Scientist: The target is regulatory protein RecX from Mycobacterium ulcerans: MTVSFPPPSTSEPSREEQARALCLRLLTARSRTRAELAGQLAKRGYPEDVGDRVLDRLTAVGLVDDADFAADWVQSRRANAGKSRRALAAELQAKGVDQDVIGTALAGLDAGAERGRAEQLVRTKLRREKLTEDDARVTRRLVAMLARRGYSQTVACEVVIAELAAERDRRRV

The starting nanobody, numbered sequentially along its chain, is: QLQLVESGGGLVQAGGSMRLSCAASRNSIRNRMGWHRQAPGKQRELVAKIILDITEYADSVKGRFTISRDNTKNTVYLQMNSLKVEDTAVYYCAALGNGFELSYWGQGTQVTVSS

Modelled complex:
């Protein structure tokens, strides 16, 4: 070192550094929500203002991200455990994820997954259909089939209209 | 929603080097990212994992393989040096999700080491 020690910082780096180190250690084991980390800091006696500064910094660099946590949770738990929308929402709420963030995570996956399942059901039915009826009659029957499975009227109508048109195109001689 | 795409595999002679890349579709810095491999007829095994700047390696690759991350590109790399025929496998990128269940895997990329 070519100079003496610099002047003291205006922060309290050792207490804040200790809180940061705890959060990093917990994050090496698994991803966690902001609320989960805040709870661990509170259990260890860190003041809330110190914890908030640490969590804000970790959020700024992307190490804490409740939106990404929720998206990962929904995709993983749905794929591996088949959890319903209500179960996924309850689990995320128990982990302290904000309601708006939960809603976004469920809406994004549900829209794509809901439509994809409806499309597959309709394709399967159409491959067995003789298509001798007019399109209005086929449409009403298939929309009713999707409605019985819990699909919204809007999704059901959009999917059936699109898939019927695609099936007729595939069958043209 | 997190998607992982591997690249960089192929054929290489024993003693050679190869770098695998895994691009994540969104920020994955807080996930445990890693590389696994599966040789024909064997179970999938962990090769290397990283979270933040903390790394771990399988004993069979220590000193030869290096895992790293570029957070600005959401990309994880596996640098493989001093390759051996027994390193021949399909290499999979993996990211552990939020919770204790396995979450995300890439399609895999073939690495073949010829003698």
């Amino acid at each position: 070192m070519t100079v003496s020690f610099p002047p003291p910082s205006t922060s309290e780096p050792s207490r804040e550094e200790q809180a940061r180190a705890l959060c990093l250690r917990l994050l090496t084991a698994r991803s966690r929500t902001r609320a989960e980390l805040a709870g661990q800091l509170a259990k260890r006696g860190y003041p809330e203002d110190v914890g908030d500064r640490v969590l804000d910094r970790l959020t700024a660099v992307g190490l804490v991200d409740d939106a990404d946590f929720a998206a990962d949770w929904v995709q993983s738990r749905r794929a591996n455990a088949g959890k319903s929308r209500r179960a996924l929402a309850a689990e995320l709420q128990a982990k302290g994820v904000d309601q708006d963030v939960i809603g976004t995570a469920l809406a994004g996956l549900d829209a794509g997954a809901e439509r994809g399942r409806a499309e597959q059901l309709v394709r399967t039915k159409l491959r067995r259909e003789k298509l001798t009826e007019d399109d209005a009659r086929v449409t009403r029957r298939l929309v009713a089939m999707l409605a019985r499975r819990g699909y919204s009227q809007t999704v059901a109508c959009e999917v059936v209209i699109a898939e019927l048109a695609a099936e007729r195109d595939r069958r043209r001689v | 929603q997190l998607q992982l795409v591997e690249s960089g595999g192929g054929l290489v002679q024993a003693g050679g080097s190869m770098r695998l890349s895994c691009a994540a579709s969104r920020n994955s810095i807080r996930n445990r990212m890693g590389w696994h491999r599966q040789a024909p007829g064997k179970q999938r095994e962990l090769v290397a994992k990283i979270i933040l700047d903390i790394t771990e390696y399988a004993d069979s690759v220590k000193g030869r393989f290096t895992i790293s991350r570029d957070n600005t590109k959401n990309t994880v790399y596996l640098q493989m040096n001093s390759l051996k025929v027994e390193d021949t496998a399909v290499y999979y990128c993996a990211a552990l999700g939020n919770g204790f269940e396995l979450s995300y895997w890439g399609q895999g990329t073939q690495v073949t080491v010829s003698s």

Colleague: Every structure and outcome here is computed, and none rests on a binding measurement.

Scientist: What does R26K+R30Q+L52W do in the binder's CDR1 and CDR2 loops?

Colleague: The starting design has no reliable placement on the target, so the old residues have no assignable contacts. This candidate ranks worse. Its placement is also uncertain, leaving the result unexplained.

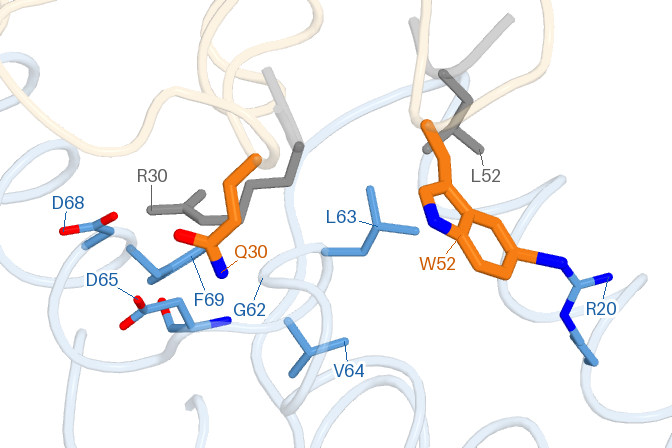
Binder R30Q+L52W near target L63, D65 and D68, with old side chains gray, new ones orange and target residues blue. Here and below, any dashes link polar atoms that lie close in one sampled model; only those that persist from model to model count as bonds in the text.

Scientist: And I29Y+E101N, in CDR1 and CDR3?

Colleague: Again there are no trustworthy contacts to start from. Predicted affinity decreases, and without a dependable pose neither substitution can be singled out.

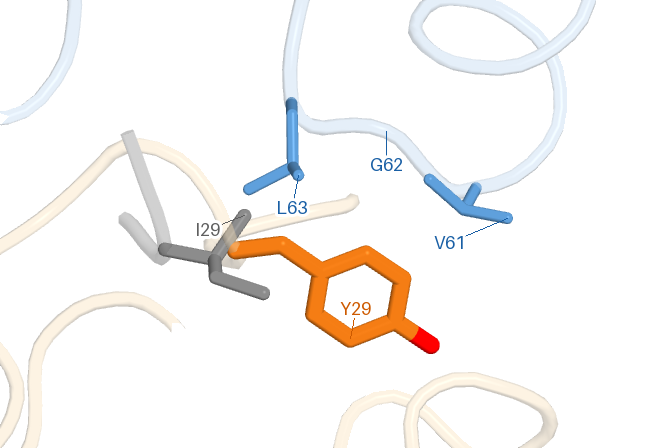
Binder I29Y beside target V61, G62 and L63.

Scientist: What about L52N alone?

Colleague: That replaces a CDR2 leucine, whose partners are unknown, with a polar amide. It is inferior by the score and yields no clear pose to explain why. The starting design remains the template, the best so far on which candidates are built.

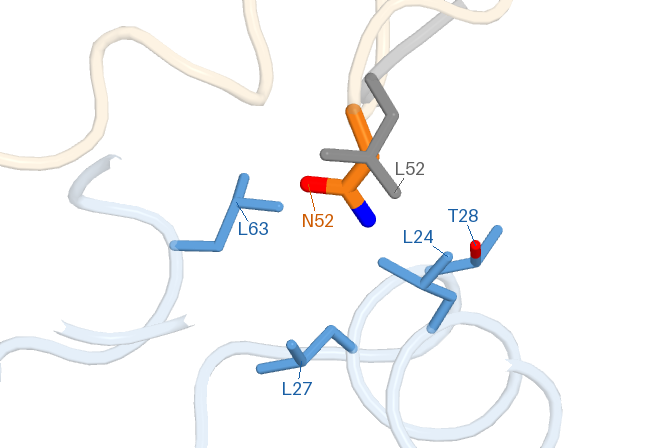
Binder L52N with target L24, L27, T28 and L63.

Scientist: How does N98A in CDR3 fare?

Colleague: The asparagine has no defined contacts either. The substitution is predicted to be beneficial, and this candidate becomes the template. The binder now adopts a confident pose, with its A98 against target F69, D72 and W73. A smaller, less polar residue probably fits this partly aromatic helix surface more easily.

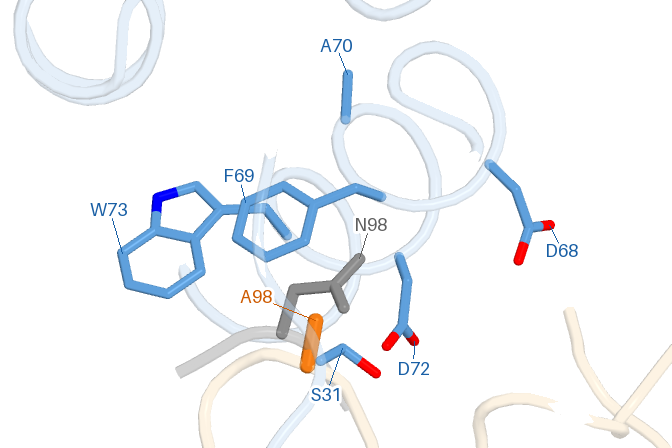
Binder N98A among target F69, D72 and W73.

Scientist: Next door, what happens with G97R?

Colleague: The glycine only grazes target D72. The change is predicted to be neutral and is not kept. Arginine forms salt bridges with target D68 and D72 and a hydrogen bond to target S31, but binder R30 loses its own bond to that serine, and binder I54 leaves target T28. The gains and losses may simply cancel.

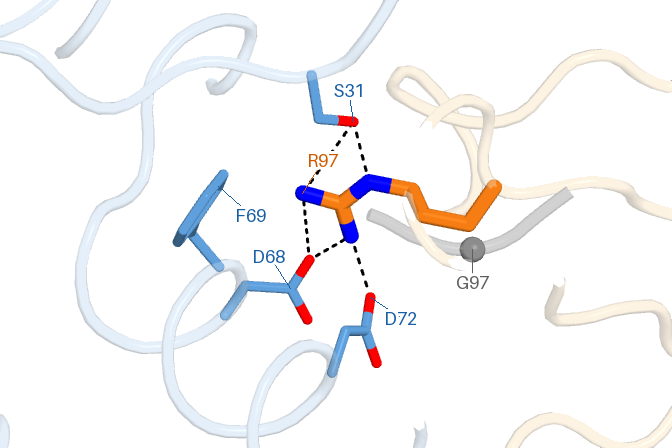
Binder G97R with target S31, D68 and D72.

Scientist: And Y104R, at the end of CDR3?

Colleague: The tyrosine lies against target D72 and hydrogen-bonds to it. This candidate ranks worse, and its pose becomes uncertain. Although arginine complements aspartate in charge, it apparently cannot replace the ring and its precisely placed hydroxyl.

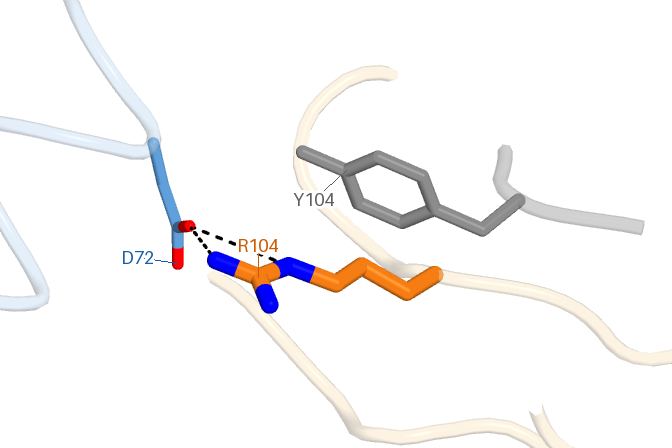
Binder Y104R beside target D72.

Scientist: What does removing a CDR3 ring with F100G do?

Colleague: The phenylalanine rests on target R30. Predicted affinity is about the same, so the template stands. Glycine just brushes target A29 and R30, and the pose shifts: binder R26 gains packing on target D68, while binder I29 and R30 lose target L63. The ring seems dispensable, perhaps because other contacts compensate.

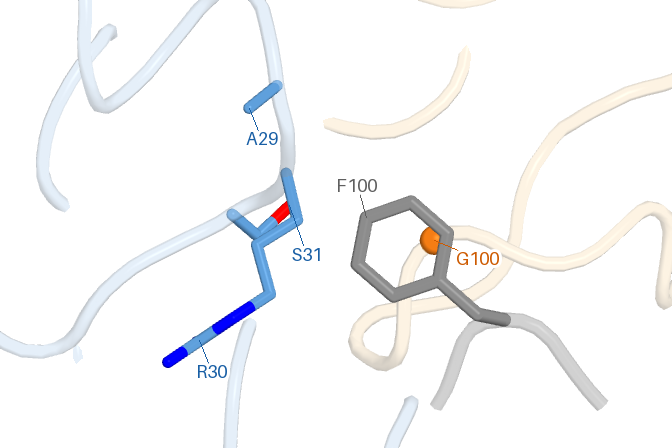
Binder F100G near target A29, R30 and S31.

Scientist: What about the binder's R30Q by itself?

Colleague: This CDR1 arginine hydrogen-bonds to target S31, lies against target L63 and D68, and forms a salt bridge with that aspartate. Glutamine is predicted to be deleterious, and no reliable pose remains. The acidic patch likely favors arginine's charge and reach.

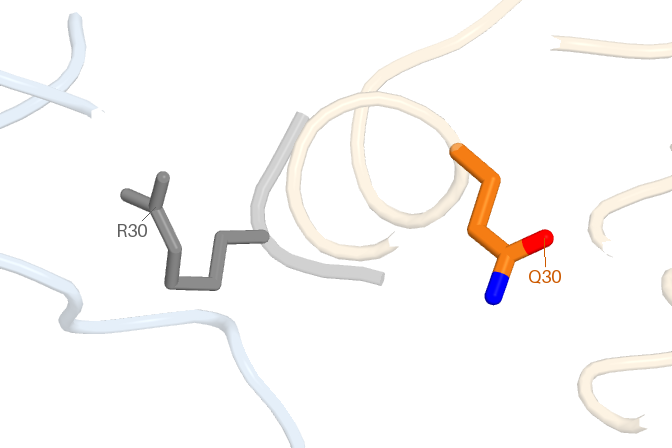
Binder R30Q, with the earlier binder overlaid on the new pose.

Scientist: How about I51F in CDR2?

Colleague: The isoleucine contacts target T28. Predicted affinity increases, and F51 enters the template. Its ring spans target L27, T28 and L63. Covering more of this hydrophobic patch plausibly outweighs the loss of the salt bridge between binder R30 and target D68.

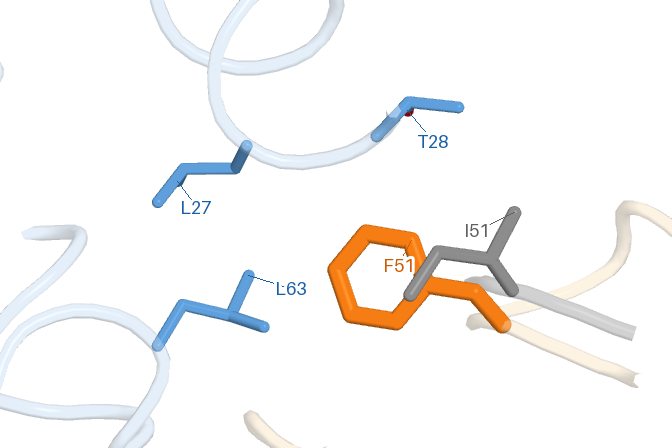
Binder I51F with target L27, T28 and L63.

Scientist: What comes of I29V+R30L+G99T?

Colleague: Binder I29 sits on target G62 and L63, and binder G99 skims target W73 and S76. Binder R30 now contacts target L63, D68 and F69 and pairs with target D72's charge. The candidate ranks far worse and cannot be placed with confidence. Losing the arginine is a reasonable suspect, given R30Q, but the three effects cannot be separated.

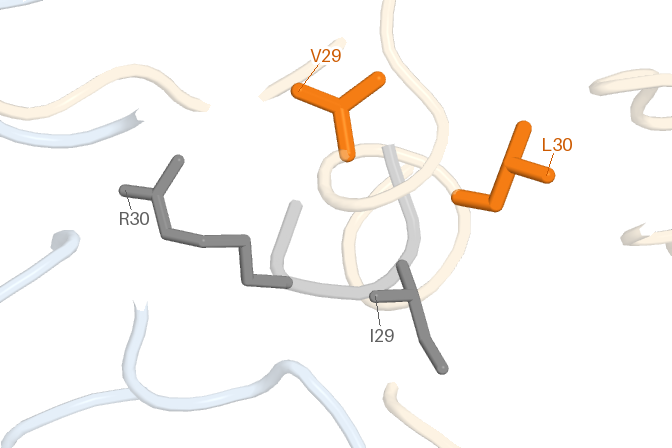
Binder I29V+R30L, with the earlier binder superimposed on the new pose.

Scientist: And N31Y+A98G+F100G?

Colleague: Binder N31 hydrogen-bonds to target D72. The alanine lies against target F69, D72 and W73, and the phenylalanine against target R30. This combination is far superior by the score and becomes the template.

Binder Y31 rests on target D72 and hydrogen-bonds to both it and D68. Binder G98 makes only light contact, but the backbones of neighboring G97, G99 and G100 bond to target S31, D72 and S76, respectively. Binder R30 also regains its salt bridge to target D68. A run of glycines may let CDR3 lie closer while tyrosine reaches both aspartates, though the credit belongs to the set.

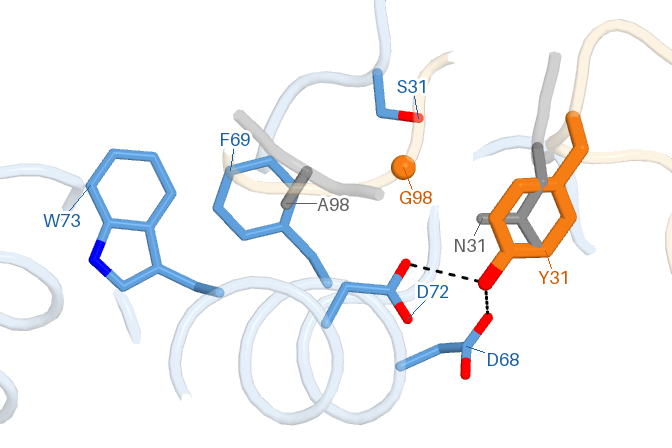
Binder N31Y+A98G with target S31, D68, D72 and W73.

Scientist: What does L96E+L102Y do in CDR3?

Colleague: Binder L96 has no consistent target partner, while binder L102 contacts target D72, Q75 and S76. The pair ranks better and is carried forward. The glutamate settles against target R30, whereas the tyrosine makes no lasting contact. Binder R32 gains a hydrogen bond to target S31, although binder G99 and G100 lose their backbone bonds to target D72 and S76. An acid beside the target's arginine may help, but neither substitution is tested alone.

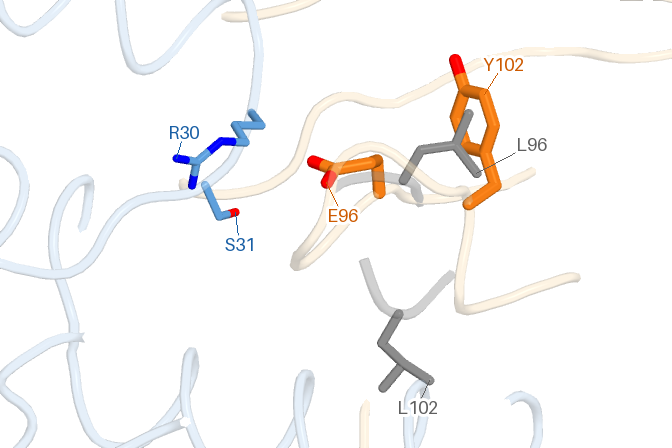
Binder L96E+L102Y near target R30 and S31, with the earlier binder overlaid on the new pose.

Scientist: And E101L in the same loop?

Colleague: The glutamate scarcely reaches target S76 and N80. Leucine is predicted to be beneficial and joins the template. It lies against target R77, while binder G98 gains backbone hydrogen bonds to target S31 and R77, and binder E96 also bonds to that serine. Leucine probably uses the hydrocarbon stretch of the arginine side chain, helping to seat the loop.

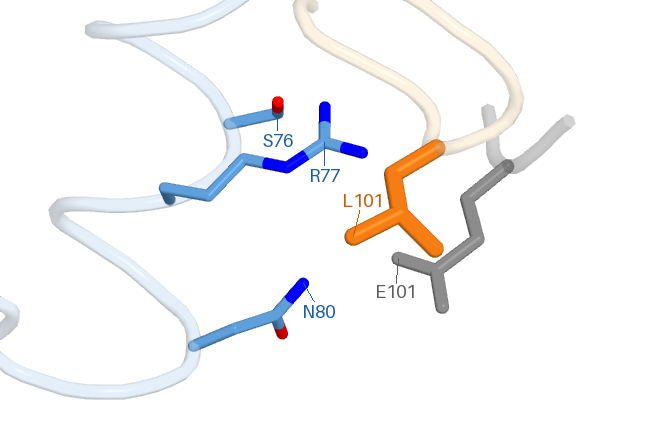
Binder E101L beside target S76, R77 and N80.

Scientist: How does R30K+Y31H+F51M compare?

Colleague: Binder R30 forms salt bridges with target D68 and D72 and bonds to the former's backbone. Binder Y31 contacts and bonds to target D72, and binder F51 covers target L27, T28 and L63. Predicted affinity decreases sharply, so the template is unchanged.

Lysine keeps both salt bridges but lacks the backbone bond, histidine keeps the hydrogen bond without the packing, and methionine misses target L63. Binder R32 rearranges its contacts too. These small losses may add up, with no single substitution identifiable as the cause.

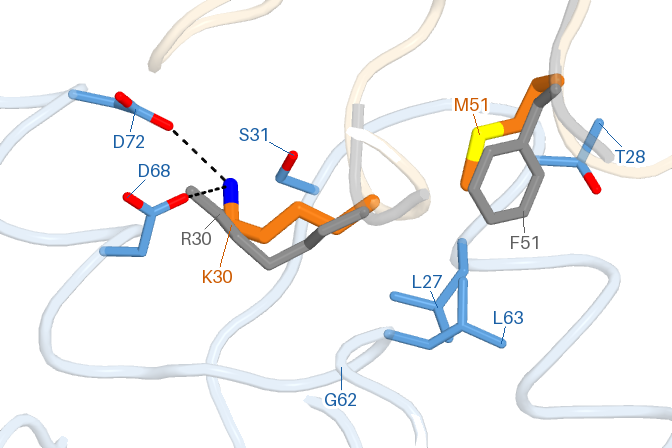
Binder R30K+F51M with target L27, T28, L63, D68 and D72.

Scientist: What about I54V+Y102L?

Colleague: Binder I54, in CDR2, rests on target T28, and binder Y102 only brushes target S76. The pair is predicted to be neutral and is not adopted. Valine preserves the threonine contact, and leucine stays peripheral. Binder G98, G99 and L101 lose contacts with target R77, while binder L101 and S103 gain them with target S76, possibly an even trade.

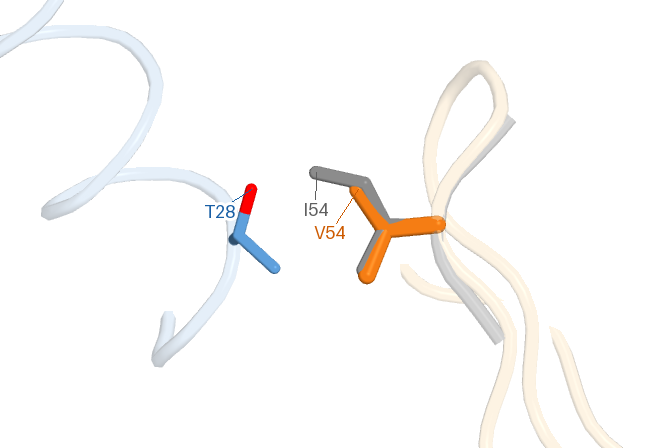
Binder I54V beside target T28.

Scientist: Which design is best overall?

Colleague: The template that includes E101L. It carries N31Y+I51F+L96E+N98G+F100G+E101L+L102Y, ranks far better than the start and has a confidently predicted interface.

Its sequence is: QLQLVESGGGLVQAGGSMRLSCAASRNSIRYRMGWHRQAPGKQRELVAKIFLDITEYADSVKGRFTISRDNTKNTVYLQMNSLKVEDTAVYYCAAEGGGGLYSYWGQGTQVTVSS

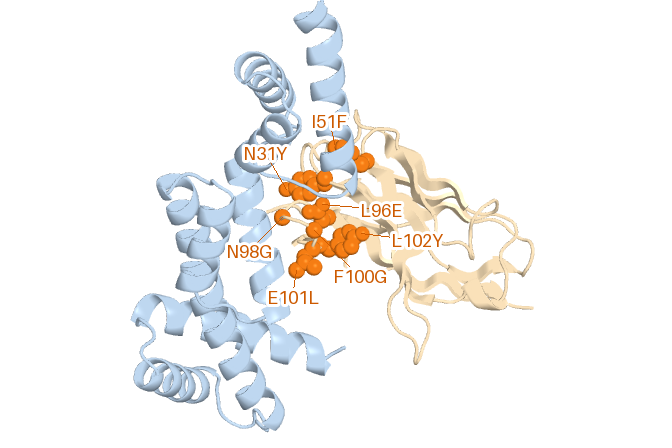
The whole final complex, with the target pale blue, the binder pale orange and side chains that differ from the start as orange spheres.

Scientist: So what does this target want from a binder?

Colleague: Facing the target's acidic D68 and D72, the predictions favor arginine at binder position 30 and tyrosines at 31 and 104, combining charge, hydrogen bonding and packing. On the target's L27, T28 and L63 patch, they favor aromatic binder F51, flanked by the binder's hydrophobic I29, L52 and I54.

In CDR3, the favored design has glycines from 97 to 100, with backbone bonds to target S31 and R77. Binder E96 meets target R30, and binder L101 lies on target R77. Binder positions 54 and 102 appear more tolerant, at least of the pair tried.

The predictions argue against replacing binder R30 with uncharged residues, exchanging binder Y104 for arginine, or swapping binder R30, Y31 and F51 together for near equivalents. Extra salt bridges alone need not raise predicted affinity, since shape and backbone contacts seem to matter alongside charge.